Interviewer: The target is a DUF503 domain-containing protein from a candidate division Zixibacteria bacterium.

Target sequence: MVTVALRCRLELPGVGSLKEKRRILKSLMARLRNSFNISIAEVGDNDVLRTATLGAAVVANSSSFADQVIAKVVDRIKSEPELILADYQTELY

Starting nanobody, numbered sequentially along the chain: QVQLQESGGGLVQAGGSLRLSCAASGQTSSLYLMGWFRQAPGKEREFVALIVLSVGRAYYADSVQGRFTISRDNAETTVYLQMNSLKPEDTAVYYCAADDTGRRVLEGRADYWGQGTQVTVSS

Predicted starting complex, target first:
């Protein structure tokens, strides 16, 4: 059994309020939860207007399967029109 | 793979404008971002601007916000940097960059780099 964590730094340059930022992030996280078997939350920069940090975790039988899920999650985030994926990191546990 | 060709650099007086172009060729369909970095003599290469190719979302360094505009063509194979209100501090070699990963992109990492084009702003 392995757990792989994903940490994403996002930039939201068009956002004018924290309410708008939270709407965008909640929608993204809900869609990711619906598409993938992951735990996901905003884990940093919660009160910073145009920056966000998301954290996600995948539990799997192998690291190669977990990495495939993570790659698909990253690809979905790259497709989001209202934000920019500026960095991400993974850690195996 | 992907080749990047910059053009449009040159000499301009302070307060003037230049437009840089970067044409991407090869297997460009996998690219996530294109953008510009610059390096002045004796300084580290620094982020200037980027654009998400599929949606046109742009992001700028604080030092150029409001003066520079990044844009893309309809085919998403060429990006432009319109540089207005140029200052001597903008003097640098400007590098086009393209990236398909989304990792450390603001820290100067990219999968593909152009050769660079010199921009010199005289006082």
């Amino acid at each position: 059994m392995v757990t792989v964590a994903l940490r994403c730094r996002l930039e939201l340059p068009g956002v004018g309020s924290l309410k708008e930022k939270r709407r965008i992030l909640k929608s993204l996280m809900a869609r990711l939860r619906n598409s993938f078997n992951i735990s996901i939350a905003e884990v940093g920069d919660n009160d910073v207007l145009r920056t966000a940090t998301l954290g996600a975790a995948v539990v799997a039988n192998s690291s190669s399967f977990a990495d495939q899920v993570i790659a698909k999650v990253v690809d979905r985030i790259k497709s989001e029109p209202e934000l920019i994926l500026a960095d991400y990191q993974t850690e195996l546990y | 793979q992907v080749q990047l060709q910059e053009s449009g650099g040159g000499l301009v007086q302070a307060g003037g404008s230049l437009r840089l172009s970067c044409a991407a060729s090869g297997q460009t369909s996998s690219l996530y971002l294109m953008g510009w970095f610059r390096q002045a003599p004796g300084k580290e290469r620094e982020f200037v601007a980027l654009i998400v190719l599929s949606v046109g979302r742009a992001y700028y360094a604080d030092s150029v916000q409001g003066r520079f505009t990044i844009s893309r063509d309809n085919a998403e194979t060429t990006v432009y940097l319109q540089m207005n209100s140029l200052k001597p501090e903008d003097t640098a070699v400007y590098y086009c960059a393209a990236d398909d990963t989304g990792r450390r992109v603001l820290e100067g990492r990219a999968d593909y780099w152009g050769q660079g084009t010199q921009v010199t702003v005289s006082s």

Designer: All structures and binding outcomes here are computed predictions, not laboratory measurements.

Interviewer: What does Val55→Thr/Arg103→Ile do to the binder?

Designer: That design ranks far lower, with no reliable pose. Val55 in CDR2 originally rests against target Pro81, and Arg103 in CDR3 against target Tyr88. Either replacement could be responsible, so we keep the starting sequence.

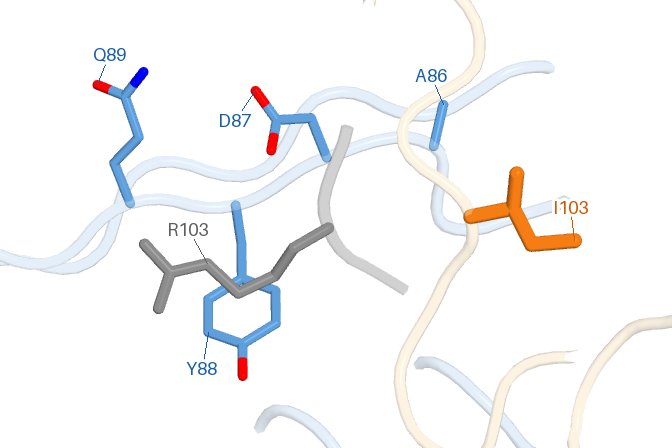
Arg103→Ile overlaid on the earlier pose near target Asp87 and Tyr88, with the old side chain gray, the new one orange and target residues blue. Dashes in these pictures mark polar contacts in a single prediction; the discussion ignores those that don't recur across predictions.

Interviewer: And Tyr59→Phe/Gly102→His?

Designer: Predicted binding is greatly reduced, and the complex cannot be placed confidently. Binder Tyr59 lies against target Glu11, Pro13 and Ile84, while Gly102 in CDR3 hydrogen-bonds to target Asp87, backbone to backbone. Histidine may crowd that pairing, but the replacements cannot be separated.

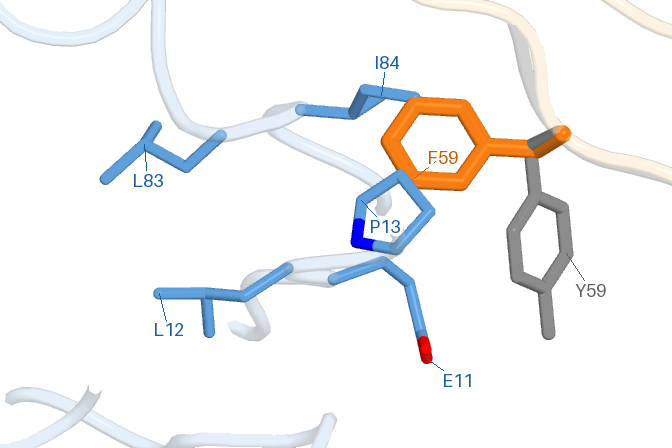
Tyr59→Phe overlaid on the earlier pose near target Glu11, Pro13 and Ile84.

Interviewer: What about Leu33→Met in CDR1?

Designer: It ranks far lower and gives no dependable pose. The leucine only grazes target Ile84, so its contacts do not explain the loss.

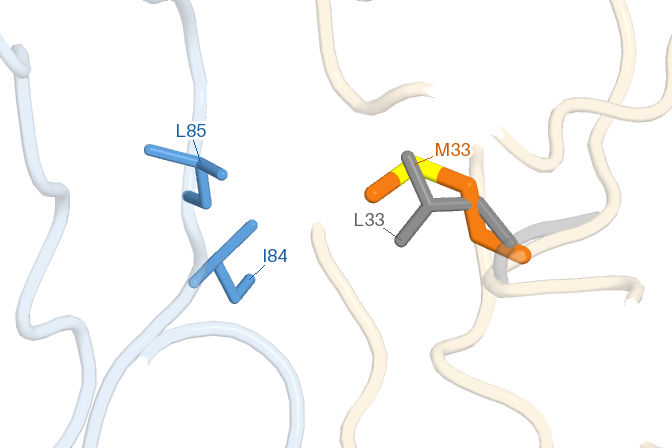
Leu33→Met beside target Ile84 and Leu85.

Interviewer: How does Ala58→Pro fare?

Designer: It is predicted to strengthen binding and becomes the working design. Both residues merely brush target Pro13 and Ile84. Proline restricts the backbone, so it might steady CDR2, though the contacts show no cause.

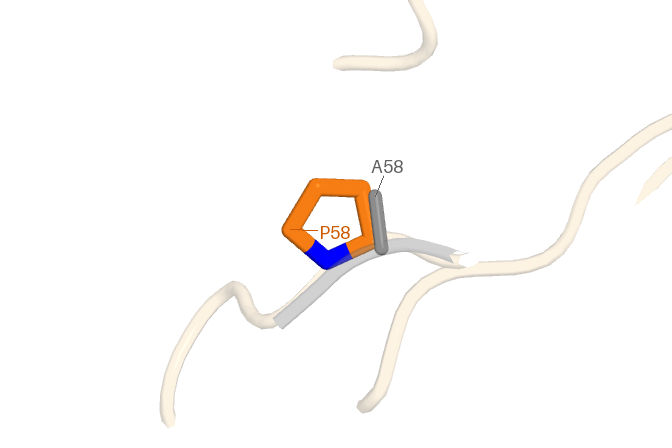
Ala58→Pro, with no target residue close enough to be drawn.

Interviewer: What happens with Val55→Leu?

Designer: This is expected to reduce affinity, so valine stays. Valine sits against target Pro81, whereas leucine only skims Lys78 through Pro81. Binder Tyr59 gains a hydrogen bond to target Glu11, but binder Arg57 shifts from target Pro13 toward Pro81, and binder Arg103 loses its hydrogen bond to the target's Tyr88 backbone. The longer side chain seems to unsettle the fit.

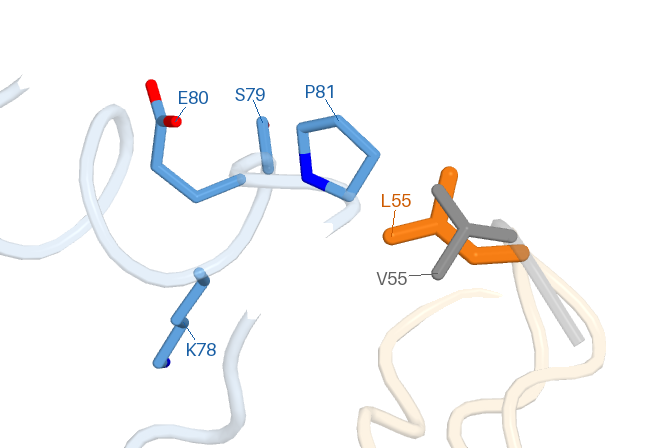
Val55→Leu beside target Lys78, Ser79, Glu80 and Pro81.

Interviewer: And Gly102→Ser/Arg103→Leu?

Designer: The design ranks much lower, without a trustworthy pose. Binder Gly102 pairs with the backbone of target Asp87, and Arg103 both leans on target Tyr88 and hydrogen-bonds to its backbone. Leucine's side chain cannot donate a hydrogen bond, and serine is less flexible than glycine; either could matter.

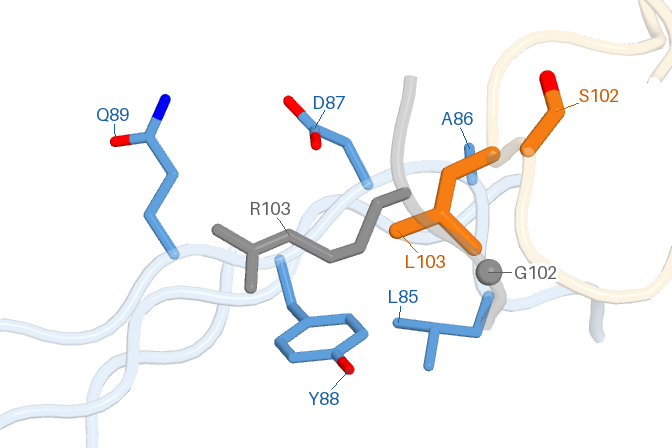
Gly102→Ser/Arg103→Leu beside target Ala86, Asp87 and Tyr88.

Interviewer: What does Arg57→Trp give?

Designer: Predicted binding is reduced. Tryptophan keeps arginine's contacts with target Pro13, Glu82 and Ile84 and spreads onto Gly14 and Pro81, but lacks the hydrogen bond to Pro81's backbone. Binder Leu50 also leaves target Ile84, while binder Tyr59 gains a bond to target Glu11. Broader coverage apparently does not compensate for the losses.

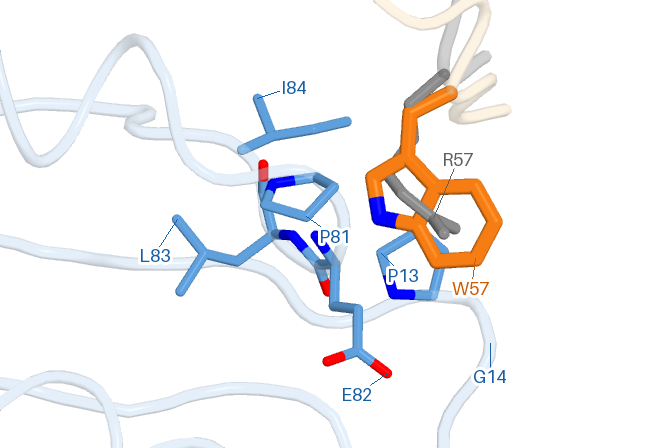
Arg57→Trp beside target Pro13, Gly14, Pro81, Glu82 and Ile84.

Interviewer: How about Tyr59→Ile?

Designer: It ranks higher and joins Pro58 in the working design. Isoleucine lies against the same target residues, Glu11, Pro13 and Ile84, although binder Leu50 loses its contact with Ile84. A compact aliphatic side chain may suit this largely nonpolar patch better than a ring.

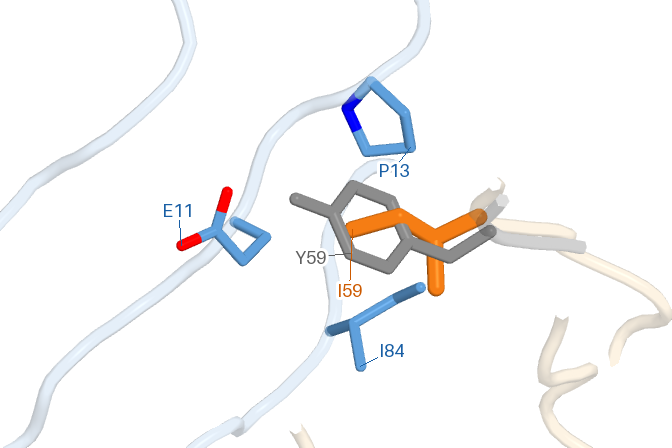
Tyr59→Ile beside target Glu11, Pro13 and Ile84.

Interviewer: With Ile59 in place, what does Arg57→Trp do?

Designer: It is predicted to weaken binding sharply. Tryptophan rests on target Pro81 and Glu82, giving up Pro13, Ile84 and the hydrogen bond to Pro81's backbone. Binder Val52, Ile59 and Gly102 lose contacts with target Ile84, Glu11 and Asp87, respectively. Binder Tyr32 now reaches Ile84 and binder Arg103 forms a salt bridge with Asp87, evidently without making up the difference.

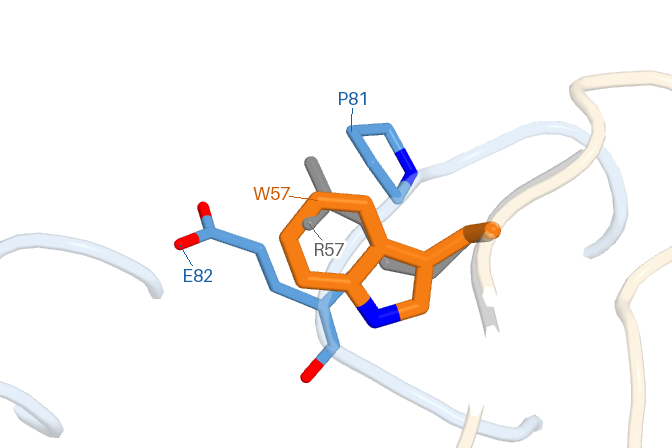
Arg57→Trp near target Pro81 and Glu82, with the old binder overlaid on the new pose.

Interviewer: And Arg57→Trp/Asp100→Arg?

Designer: That also ranks far lower, with no credible pose. Asp100 in CDR3 hydrogen-bonds through its backbone to target Lys78, and arginine could bring charge repulsion there. However, Trp57 alone already produces a large predicted loss.

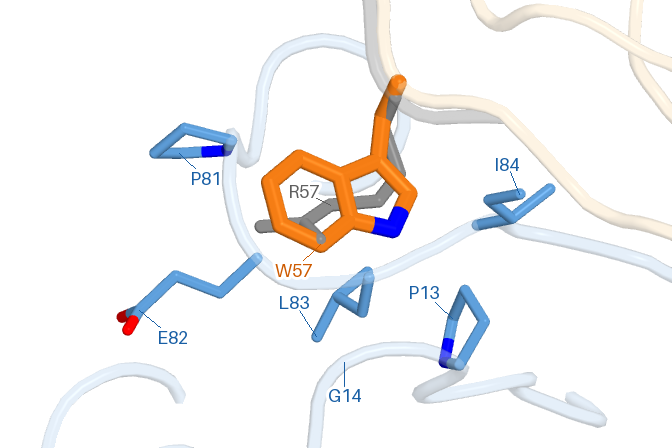
Arg57→Trp overlaid on the earlier pose near target Pro13, Pro81 and Ile84.

Interviewer: What about Pro58→Ala/Thr101→Gln?

Designer: Predicted binding is improved, making this the working design, with Ile59 retained. Restored Ala58 still only brushes target Pro13 and Ile84, and Gln101 in CDR3 keeps threonine's backbone hydrogen bond to target Lys78. The contacts explain nothing here, and neither replacement can be credited alone.

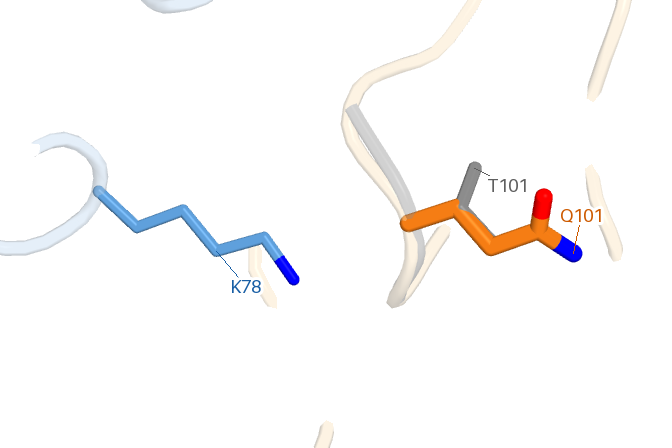
Thr101→Gln beside target Lys78.

Interviewer: How does Arg103→Tyr fare?

Designer: It is expected to reduce affinity greatly, and no convincing pose emerges. This lone replacement removes the arginine that lies along target Tyr88 and bonds to its backbone. A rigid, neutral ring probably cannot stand in for that long, flexible, charged side chain.

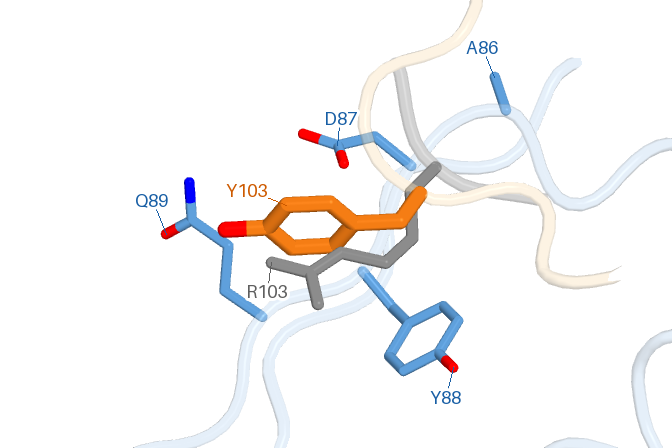
Arg103→Tyr beside target Asp87 and Tyr88.

Interviewer: And Gln101→Val?

Designer: The design ranks far lower, its pose uncertain. Glutamine's bond to target Lys78 uses the binder's backbone, so it offers no direct explanation. Threonine is tolerated and shaped much like valine, which suggests that polarity matters here.

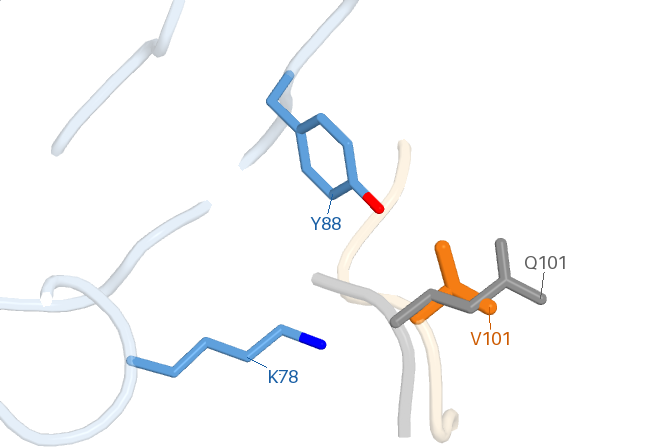
Gln101→Val beside target Lys78 and Tyr88.

Interviewer: What comes of Tyr32→Ser/Leu106→Val?

Designer: Predicted binding is much reduced, with no reliable placement. Tyr32 in CDR1 sits against target Lys78 and Leu85 and hydrogen-bonds to Leu85's backbone; Leu106 in CDR3 covers target Glu11 and Ala86. Both side chains shrink, and either might leave a gap.

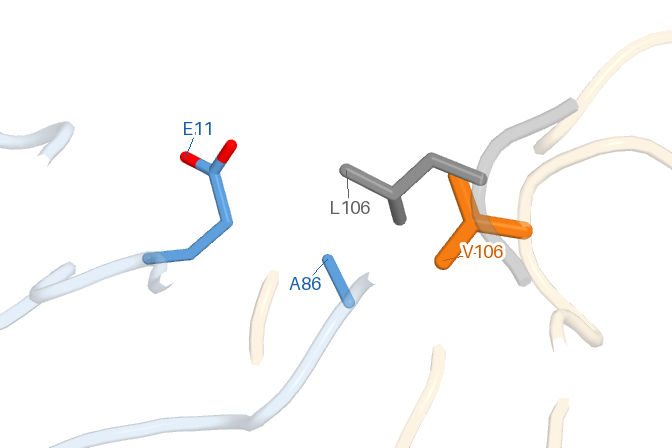
Leu106→Val overlaid on the earlier pose near target Glu11 and Ala86.

Interviewer: What about Arg104→Lys?

Designer: Predicted binding is essentially unchanged, and arginine stays. Both residues hydrogen-bond to target Ala86 and Asp87 through their own backbone. That, along with the conserved positive charge, probably explains the tolerance.

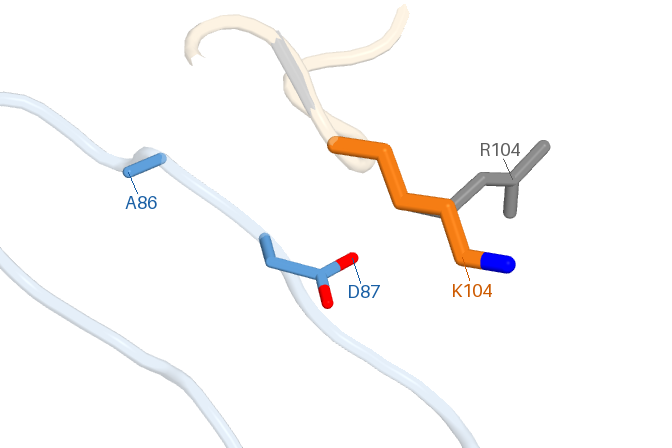
Arg104→Lys beside target Ala86 and Asp87.

Interviewer: And Ile59→Val?

Designer: It ranks lower. Valine keeps the contact with target Ile84 but loses Glu11 and Pro13, while binder Arg57 picks up target Glu82. One carbon shorter than isoleucine, valine seems unable to span the patch.

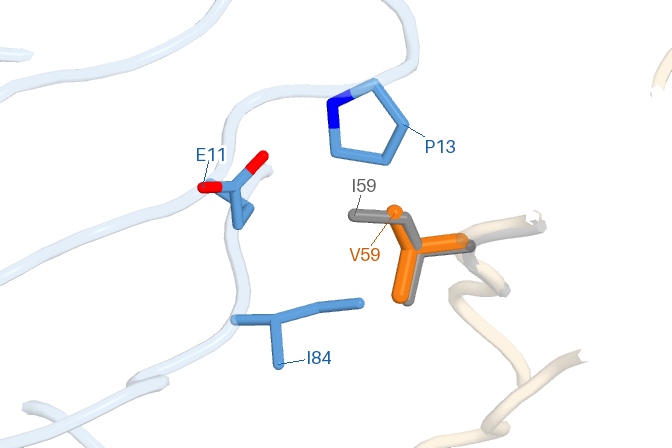
Ile59→Val beside target Glu11, Pro13 and Ile84.

Interviewer: What does Tyr32→Leu do?

Designer: It is predicted to weaken binding severely, leaving the pose unresolved. Leucine lacks both the ring that rests against target Lys78 and Leu85 and the hydroxyl for bonding to Leu85's backbone. Hydrophobicity alone appears insufficient.

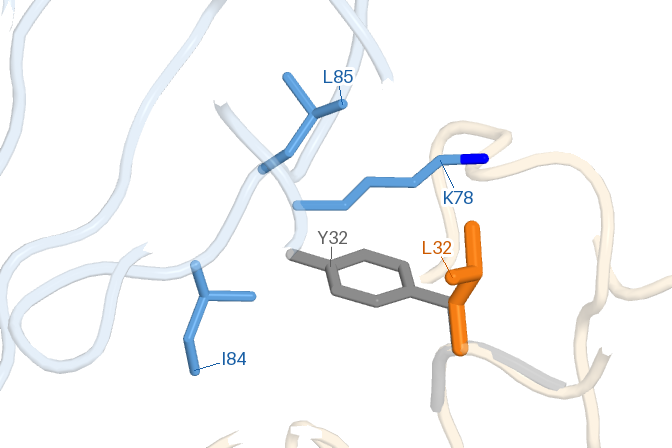
Tyr32→Leu overlaid on the earlier pose near target Lys78, Ile84 and Leu85.

Interviewer: How about Ala58→Trp?

Designer: It ranks about level, so alanine stays. Even tryptophan only grazes target Pro13 and Ile84, suggesting that this side chain points away from the interface.

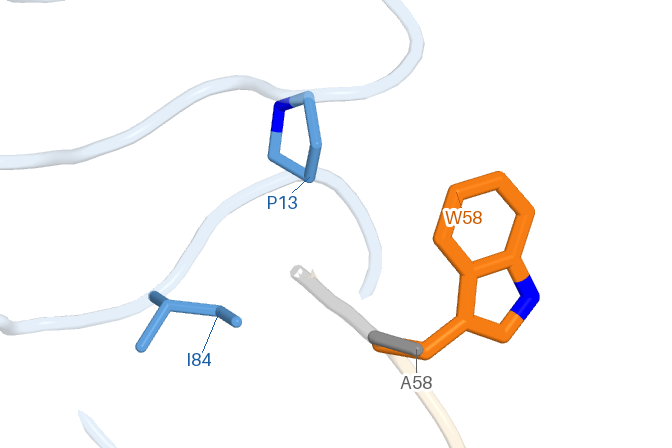
Ala58→Trp near target Pro13 and Ile84.

Interviewer: And Val52→Ala/Leu106→Ser?

Designer: Expected affinity is much reduced. Ala52 in CDR2 scarcely reaches target Ile84, where valine sat firmly. Ser106 gives up target Glu11 and only skims Arg9 and Ala86. Binder Val105 loses its packing and backbone pairing with Ala86, although binder Gln101 gains a hydrogen bond to target Tyr88. Lost nonpolar bulk is a plausible cause, but I cannot divide it between the replacements.

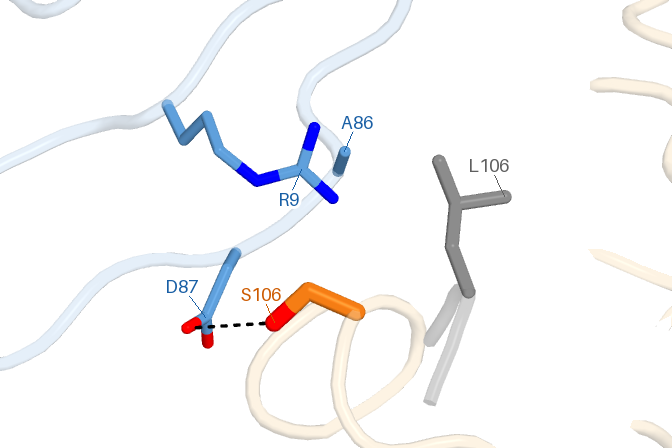
Leu106→Ser near target Arg9, Ala86 and Asp87, with the old binder overlaid on the new pose.

Interviewer: Which design comes out best overall?

Designer: The one carrying Tyr59→Ile/Thr101→Gln, with position 58 back at alanine. It ranks far higher than the start, and its predicted interface is confident.

Final sequence: QVQLQESGGGLVQAGGSLRLSCAASGQTSSLYLMGWFRQAPGKEREFVALIVLSVGRAIYADSVQGRFTISRDNAETTVYLQMNSLKPEDTAVYYCAADDQGRRVLEGRADYWGQGTQVTVSS

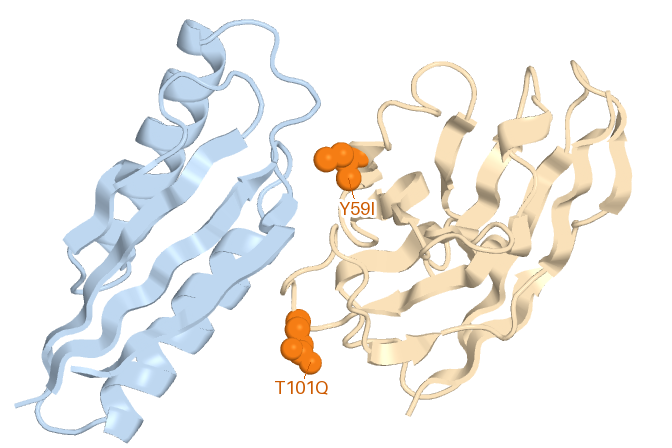
The final complex, with the target pale blue, the binder pale orange and side chains differing from the start as orange spheres.

Interviewer: What does this target want from a binder?

Designer: The predictions favor CDR3 running along the target's strand, with the backbones of binder Gly102, Arg104 and Val105 bonding to target Ala86 and Asp87. They favor arginine at binder position 103 against target Tyr88, a polar residue at 101 near target Lys78, and tyrosine at 32 against target Lys78 and Leu85.

In CDR2, they favor Ile59 spanning target Glu11, Pro13 and Ile84, with compact Val55 against target Pro81 and Arg57 bonding to that proline's backbone. Binder Val52, Gly102 and Leu106 look worth keeping, though each changes only alongside another replacement. Position 58 is permissive, and 104 accepts lysine.

The predictions argue against aromatic replacements for the binder's Arg57 or Arg103, leucine at 32 or 55, methionine at 33, valine at 59 or 101, and trimming the side chains at 52 and 106 together.